The target is a bacterial NADPH-dependent FMN reductase-like domain-containing protein.

Target sequence: MKNILLVSTSLNSGSRSRKMLKIIKEKMQNLDLNVDFVDLMDYELPFCDGRYPLSEYGKNAVKLDEKIKWADAYVFGMAVYCYSISGVFKNMIDICCGGMSNKPFGIAAASGGTMSYMAVEDLQKILSFEVRAIAYPRVVFAANEHWDKDGKRDEGLMDPIPERIDEFVESFSNFIKKI

Starting minibinder sequence: MSWKEVLKKDLDDLLESNKLAEYLKKMSPSDQYILVEKIQKHYLKQGDDEKIIEVVQIYLKVLK

The two are predicted to dock like this:
Amino acid sequence: MKNILLVSTSLNSGSRSRKMLKIIKEKMQNLDLNVDFVDLMDYELPFCDGRYPLSEYGKNAVKLDEKIKWADAYVFGMAVYCYSISGVFKNMIDICCGGMSNKPFGIAAASGGTMSYMAVEDLQKILSFEVRAIAYPRVVFAANEHWDKDGKRDEGLMDPIPERIDEFVESFSNFIKKI
Amino acid sequence: MSWKEVLKKDLDDLLESNKLAEYLKKMSPSDQYILVEKIQKHYLKQGDDEKIIEVVQIYLKVLK
Repeated sequence: MKNILLVSTSLNSGSRSRKMLKIIKEKMQNLDLNVDFVDLMDYELPFCDGRYPLSEYGKNAVKLDEKIKWADAYVFGMAVYCYSISGVFKNMIDICCGGMSNKPFGIAAASGGTMSYMAVEDLQKILSFEVRAIAYPRVVFAANEHWDKDGKRDEGLMDPIPERIDEFVESFSNFIKKI
Repeated sequence: MSWKEVLKKDLDDLLESNKLAEYLKKMSPSDQYILVEKIQKHYLKQGDDEKIIEVVQIYLKVLK
């Protein structure tokens, strides 16, 4: 049975990418997978400064490293900040990415617009070159227009995103079980 | 042979014949990633999830 770590990388309590990732978590729990969830809001880290060993970054770094090593695969929830991943996500990679070596990952991204897709490519490049992680090519990407604004807060996902999440969950789960 | 030259070949044949592994072994880590990524995207556009799986299985064996 494969171990999957879902990682929410936003420090915003209203994060859209976290909402998508929780939907993905719920669906994956029904698929004969061991699912765990990390929210970086709960795992404060100092900035990477080149110290060694990893335990010198504190207990949160050790806990993250253990969860990362436990996982066979990942799904990263990400927001787009300045056409890239968030600073906190980059810092977690700087400290903890070693355990991701040669492992597959998927991406659930939320952004304000379509030009922001290049931020997904930044993550794919960073992990693939640093630790040879395997980027799954199907990405769940929701832009501002994919959220319900009908006189309410921006809380509901609109078509076609729920179907794309279902497709991602099925195909990525099959992919990680077979590679 | 460069990843660009390999990408011009019949990709279905490369996977079926196991020649892809031979080419990857002769490439730098960055060229391996680029080639694998391009082949994955090729099969994604065709909706061929089984070929996406196969190219990654080959790549992972090369990495061992």

All structures and binding effects described here are computed predictions, and none has been measured.

The L63I mutant shows essentially unchanged predicted binding. Position 63, near the end of the binder's helix 5, rests against the target's R132 with either side chain, so the branching seems to matter little. The starting design remains the running best.

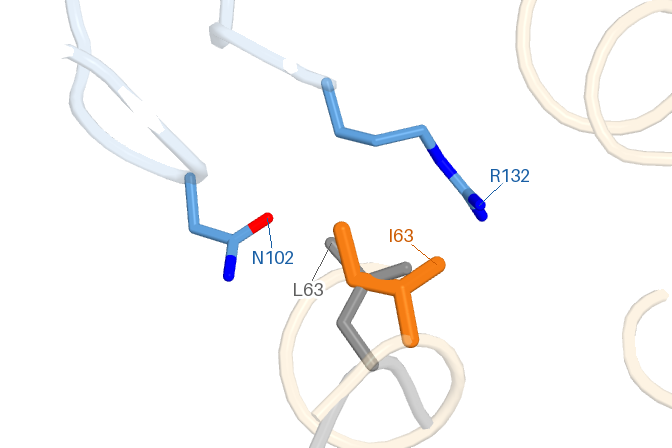
L63I is shown near the target's N102 and R132, with the old side chain gray, the new one orange and target residues blue. Here and below, any dashes link polar atoms that lie close in one sampled model; the discussion ignores those that don't recur across predictions.

With D49A, the complex is predicted to form far less readily. The binder's D49, in helix 5, makes a salt bridge with R138 on a target loop. Alanine has neither the charge nor the reach to replace it and makes no lasting contact, which suggests that this ion pair is an important anchor.

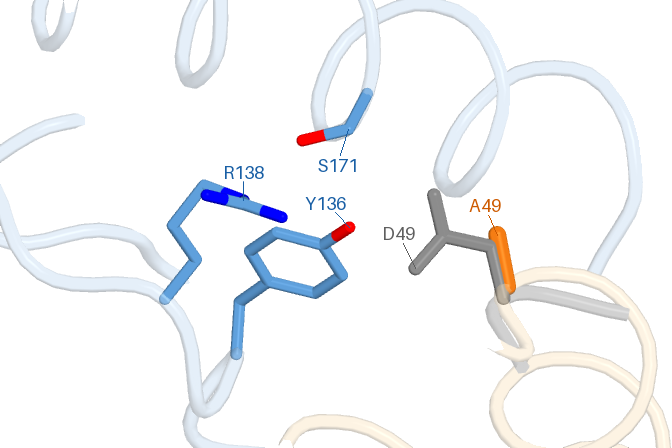
D49A is shown with the target's Y136, R138 and S171.

The Y33Q mutant's affinity is estimated to be close to that of the running best. In the binder's helix 4, Y33 lies against S128 and F129 of a target helix, whereas glutamine keeps only the S128 contact. The tyrosine ring apparently brings little net benefit, even with an aromatic neighbor.

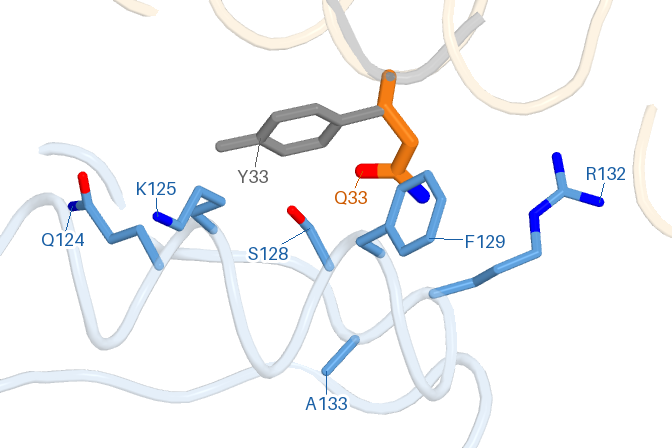
Y33Q is shown with the target's S128, F129 and their neighbors.

Consider L60T+L63T. Relative to the running best, predicted affinity is lowered. The binder's L60, in helix 5, nestles among the target's N102, I134 and I179, but the shorter, more polar threonine only grazes I134. The binder's Y59 loses its own contact with I134, while T63 still meets the target's R132. Thinner hydrophobic packing around position 60 is a plausible cause, although the two mutations are not separated.

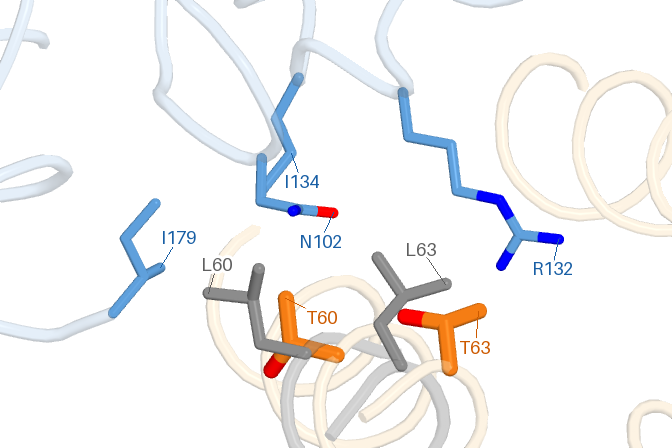
L60T+L63T is shown with the target's N102, R132, I134 and I179.

E37N+Q40L is likely to benefit binding relative to the running best. Both positions are in the binder's helix 4. Q40 hydrogen-bonds to the backbone of the target's A135 and touches P137; leucine gives up the hydrogen bond but stays against the proline. Neither E37 nor N37 holds a consistent target contact. A nonpolar side chain may suit the proline ring better and cost less to bury, but either mutation could be responsible. Both are carried forward in the new running best.

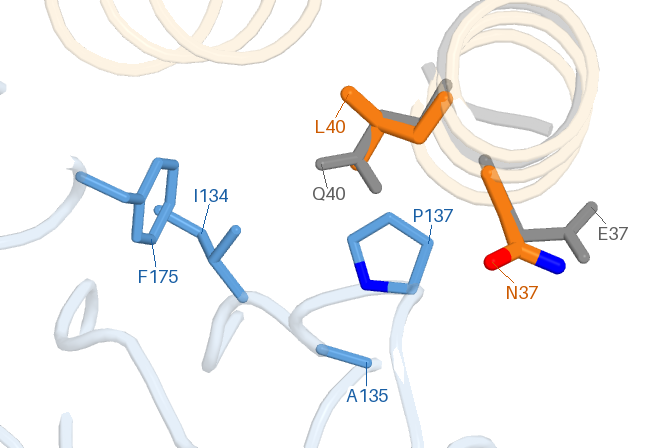
E37N+Q40L is shown with the target's I134, A135, P137 and F175.

On this new background, the L63I mutant shows about the same predicted binding as the running best. The binder's L63 now touches the target's N102 as well as R132, and isoleucine retains only R132. The extra contact appears dispensable, and leucine stays.

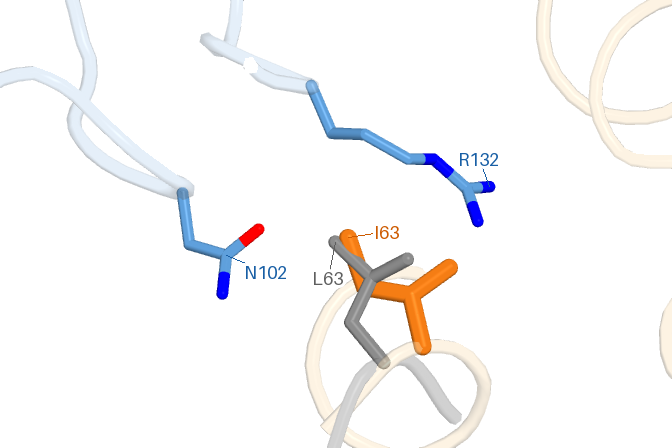
L63I is shown with the target's N102 and R132.

With I53A, the modelled complex forms much less readily. I53, in the binder's helix 5, lies against the target's F175 and K178, while alanine reaches only F175. The binder shifts, losing the salt bridge from its E50 to K178, along with the contacts of its I52 with F175 and its P29 with the target's R132. New contacts, including a hydrogen bond from the binder's D49 to the target's S171, do not compensate. Isoleucine probably helps seat the whole helix.

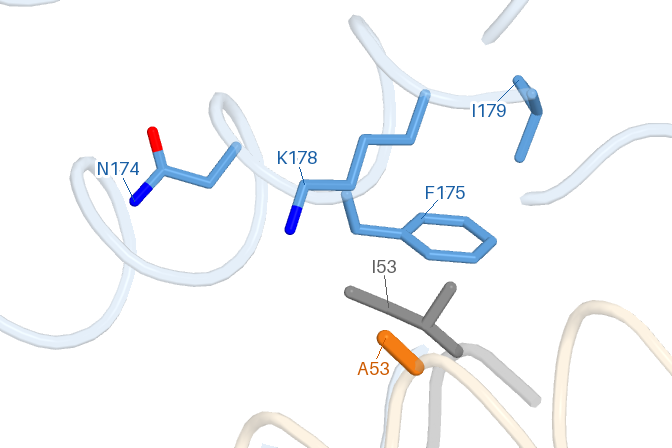
I53A is shown with the target's N174, F175, K178 and I179.

The E50Q+I53W mutant's affinity is estimated to be far below that of the running best. The binder cannot be placed reliably, so its new contacts are unknown. Glutamine removes the charge that pairs with the target's K178, and tryptophan may be too bulky for the space beside the target's F175. Either could account for the loss.

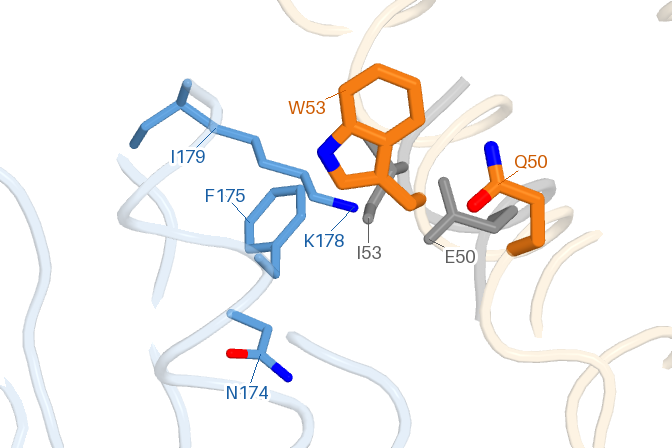
E50Q+I53W is shown with the target's N174, F175, K178 and I179.

Consider V56A. Predicted affinity is neither clearly raised nor lowered. V56, in the binder's helix 5, sits among the target's hydrophobic I134, F175 and I179, and alanine still touches the first two. A smaller nonpolar side chain seems sufficient here, but with no gain, valine is kept.

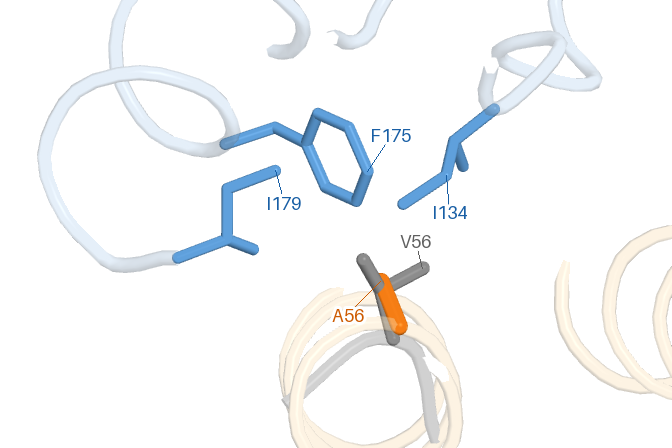
V56A is shown with the target's I134, F175 and I179.

Q32R+Y33N is likely to be neutral for binding. The binder's Q32, in helix 4, hydrogen-bonds to the target's R132 in the running best. Arginine makes no persistent contact, perhaps because the like charges repel. N33 keeps the tyrosine's contacts with the target's S128 and F129 and adds a hydrogen bond to S128. Elsewhere, the binder's P29 leaves R132 and its L63 leaves the target's N102. These changes may offset one another or may each be minor.

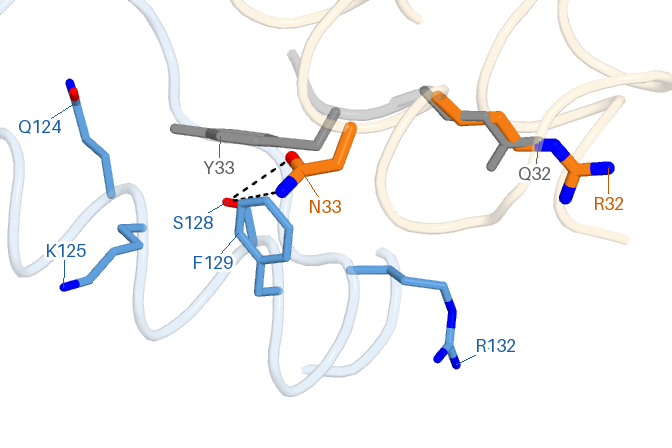
Q32R+Y33N is shown with the target's S128, F129, R132 and nearby residues.

The E50D+I52E mutant shows much poorer predicted binding. Aspartate keeps the charge of the binder's E50 but is one carbon shorter, and the salt bridge to the target's K178 disappears. I52, also in helix 5, covers the target's P137 and F175; glutamate abandons both and pairs with the target's R138. The binder's L40 loses P137 too. The new ion pair seemingly cannot repay the lost bridge and nonpolar packing, though each mutation's share is unknown.

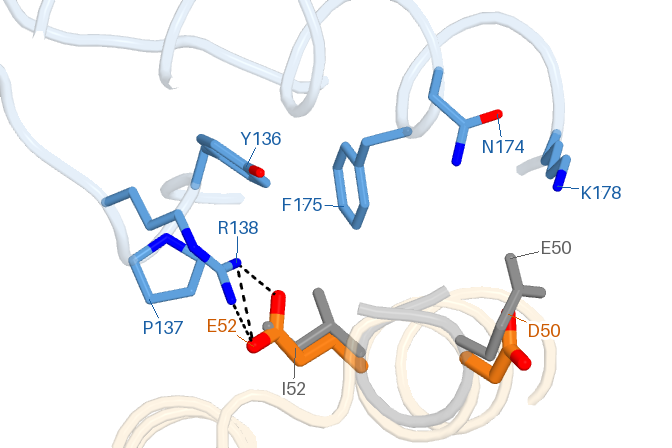
E50D+I52E is shown with the target's P137, R138, F175, K178 and their neighbors.

With P29E+Y59T, the complex is expected to form far less readily. P29, in the binder's helix 4, rests on the target's R132, whereas glutamate only brushes R132 and F129 despite its complementary charge. T59 keeps the tyrosine's contact with the target's I134. The binder's L60 and L63 lose the target's I179 and N102, respectively, while its Y33 gains the target's Q124 and K125. These modest changes do not clearly explain so large a drop or show which mutation causes it.

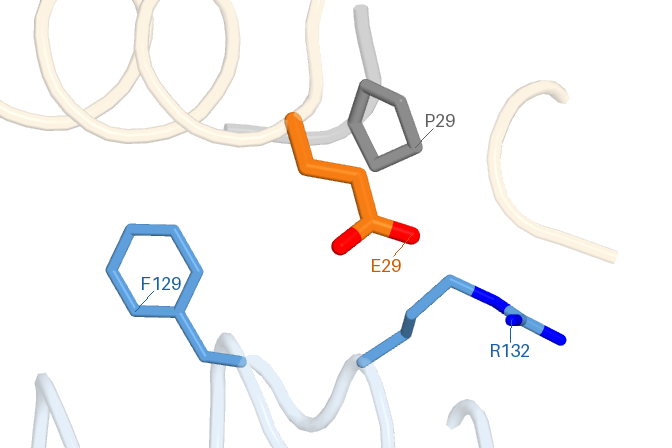
P29E is shown with the target's F129 and R132.

The I52E+L60K mutant's affinity is estimated to be much lower than that of the running best, and no dependable bound arrangement emerges. Both mutations put charges where the binder covers largely nonpolar target surface: P137 and F175 at position 52, and I134 and I179 at position 60. The cost of stripping water from charged groups is a likely reason, consistent with the earlier polar replacements at these positions.

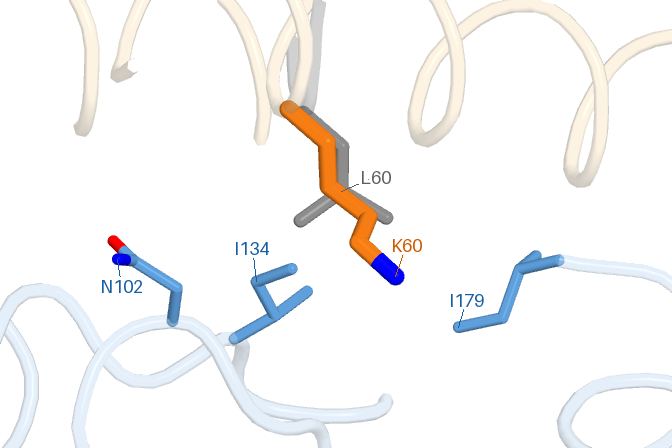
L60K is shown with the target's N102, I134 and I179.

Consider S30E+V56A. Computed affinity stays about level with that of the running best. Position 30, in the binder's helix 4, touches the target's F129 as either serine or glutamate. A56 this time retains only the target's F175, losing I134 and I179. Since V56A alone is also neutral, position 30 appears to tolerate the added length and charge.

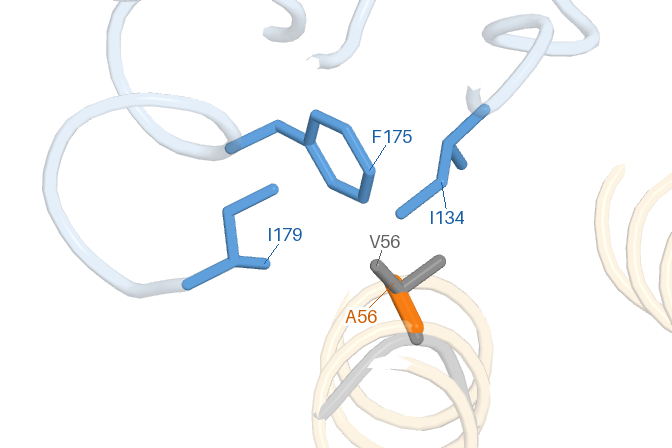
V56A is shown with the target's I134, F175 and I179.

Y33A is likely to improve binding over the running best. Alanine still contacts the target's S128 and F129, and its neighbors on the binder now join in: I34 meets F129, and N37 hydrogen-bonds to S128. Removing the ring may let helix 4 settle more snugly against the target helix. Glutamine and asparagine, which bring no gain in their mutants, may still be too large or too polar for that. Y33A joins E37N+Q40L in the running best.

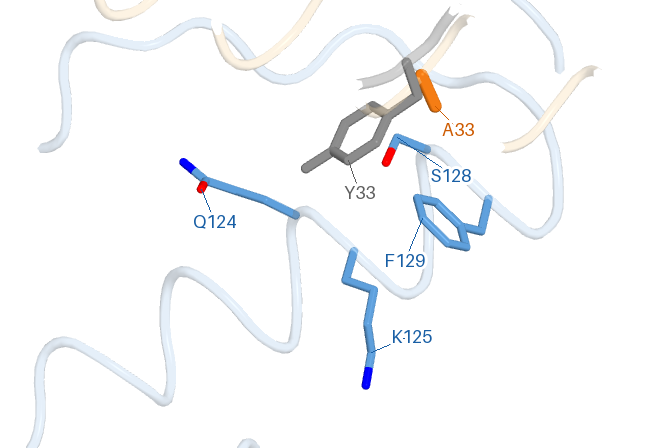
Y33A is shown with the target's Q124, K125, S128 and F129.

The V56W mutant shows far poorer predicted binding, and the binder has no trustworthy placement on the target. The space among the target's I134, F175 and I179 accepts valine or alanine but probably cannot hold an indole ring. Hydrophobic character seems useful here only if the side chain fits.

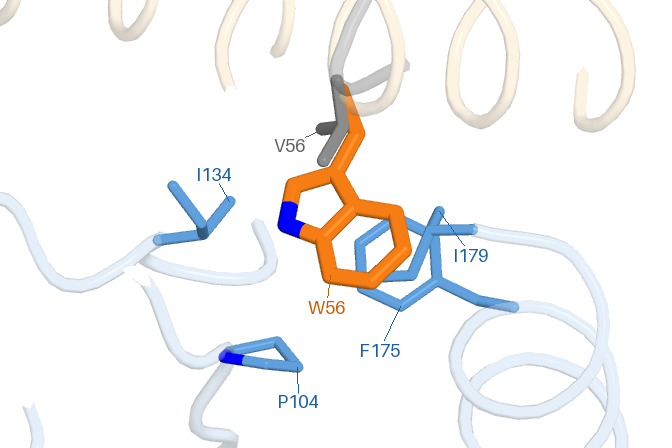
V56W, laid onto the earlier design's pose, is shown with the target's P104, I134, F175 and I179.

With I34M+I53M, the complex is predicted to form less readily. Both methionines keep the isoleucines' target contacts, F129 at position 34 and F175 and K178 at position 53. However, the binder's E50 loses its bridge to K178 and its Q57 leaves the target's I179, although its K41 gains a salt bridge with the target's E121. Flexible methionine may seat helix 5 less well than branched isoleucine, but a role for I34M cannot be excluded.

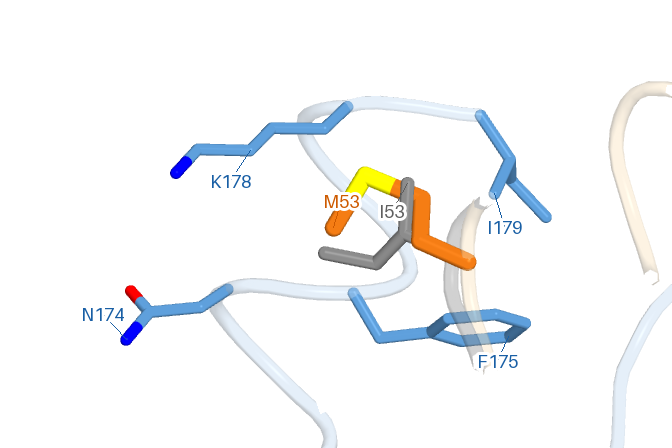
I53M is shown with the target's N174, F175, K178 and I179.

The best design overall is Y33A+E37N+Q40L, which is predicted to bind far better than the starting design and has a confidently modelled interface.

Final sequence: MSWKEVLKKDLDDLLESNKLAEYLKKMSPSDQAILVNKILKHYLKQGDDEKIIEVVQIYLKVLK

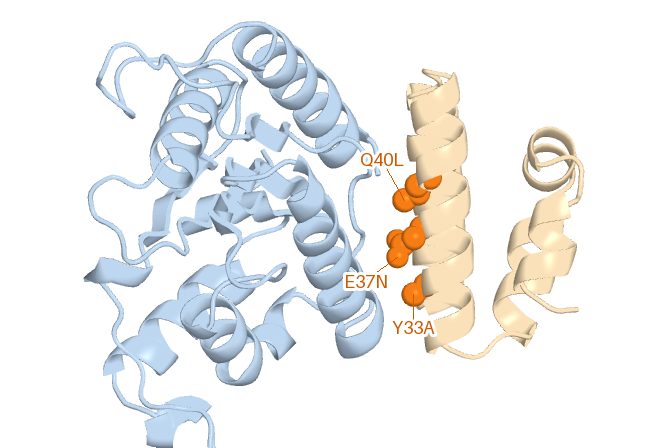
The whole final complex is shown with the target pale blue, the binder pale orange and the side chains that differ from the start as orange spheres.

The predictions favor a binder whose helix 5 covers the target's I134, P137, F175 and I179 with well-fitted nonpolar side chains: isoleucine at 52 and 53, valine or alanine at 56, and leucine at 60. Beside this patch, they favor the binder's D49 paired with the target's R138 and, on less direct evidence, its E50 reaching the target's K178. On helix 4, they favor alanine at 33, with I34 and N37 engaging the target's F129 and S128, and leucine at 40 against P137, though L40 and N37 are only tested together. Binder positions 30 and 63 tolerate the changes tried.

The predictions argue against removing the charge at 49, shrinking 53 to alanine and crowding 56 with tryptophan. Judging from double mutants, they also disfavor polar or charged side chains at 52 and 60, shortening or neutralizing E50, and replacing P29 and Y59 together.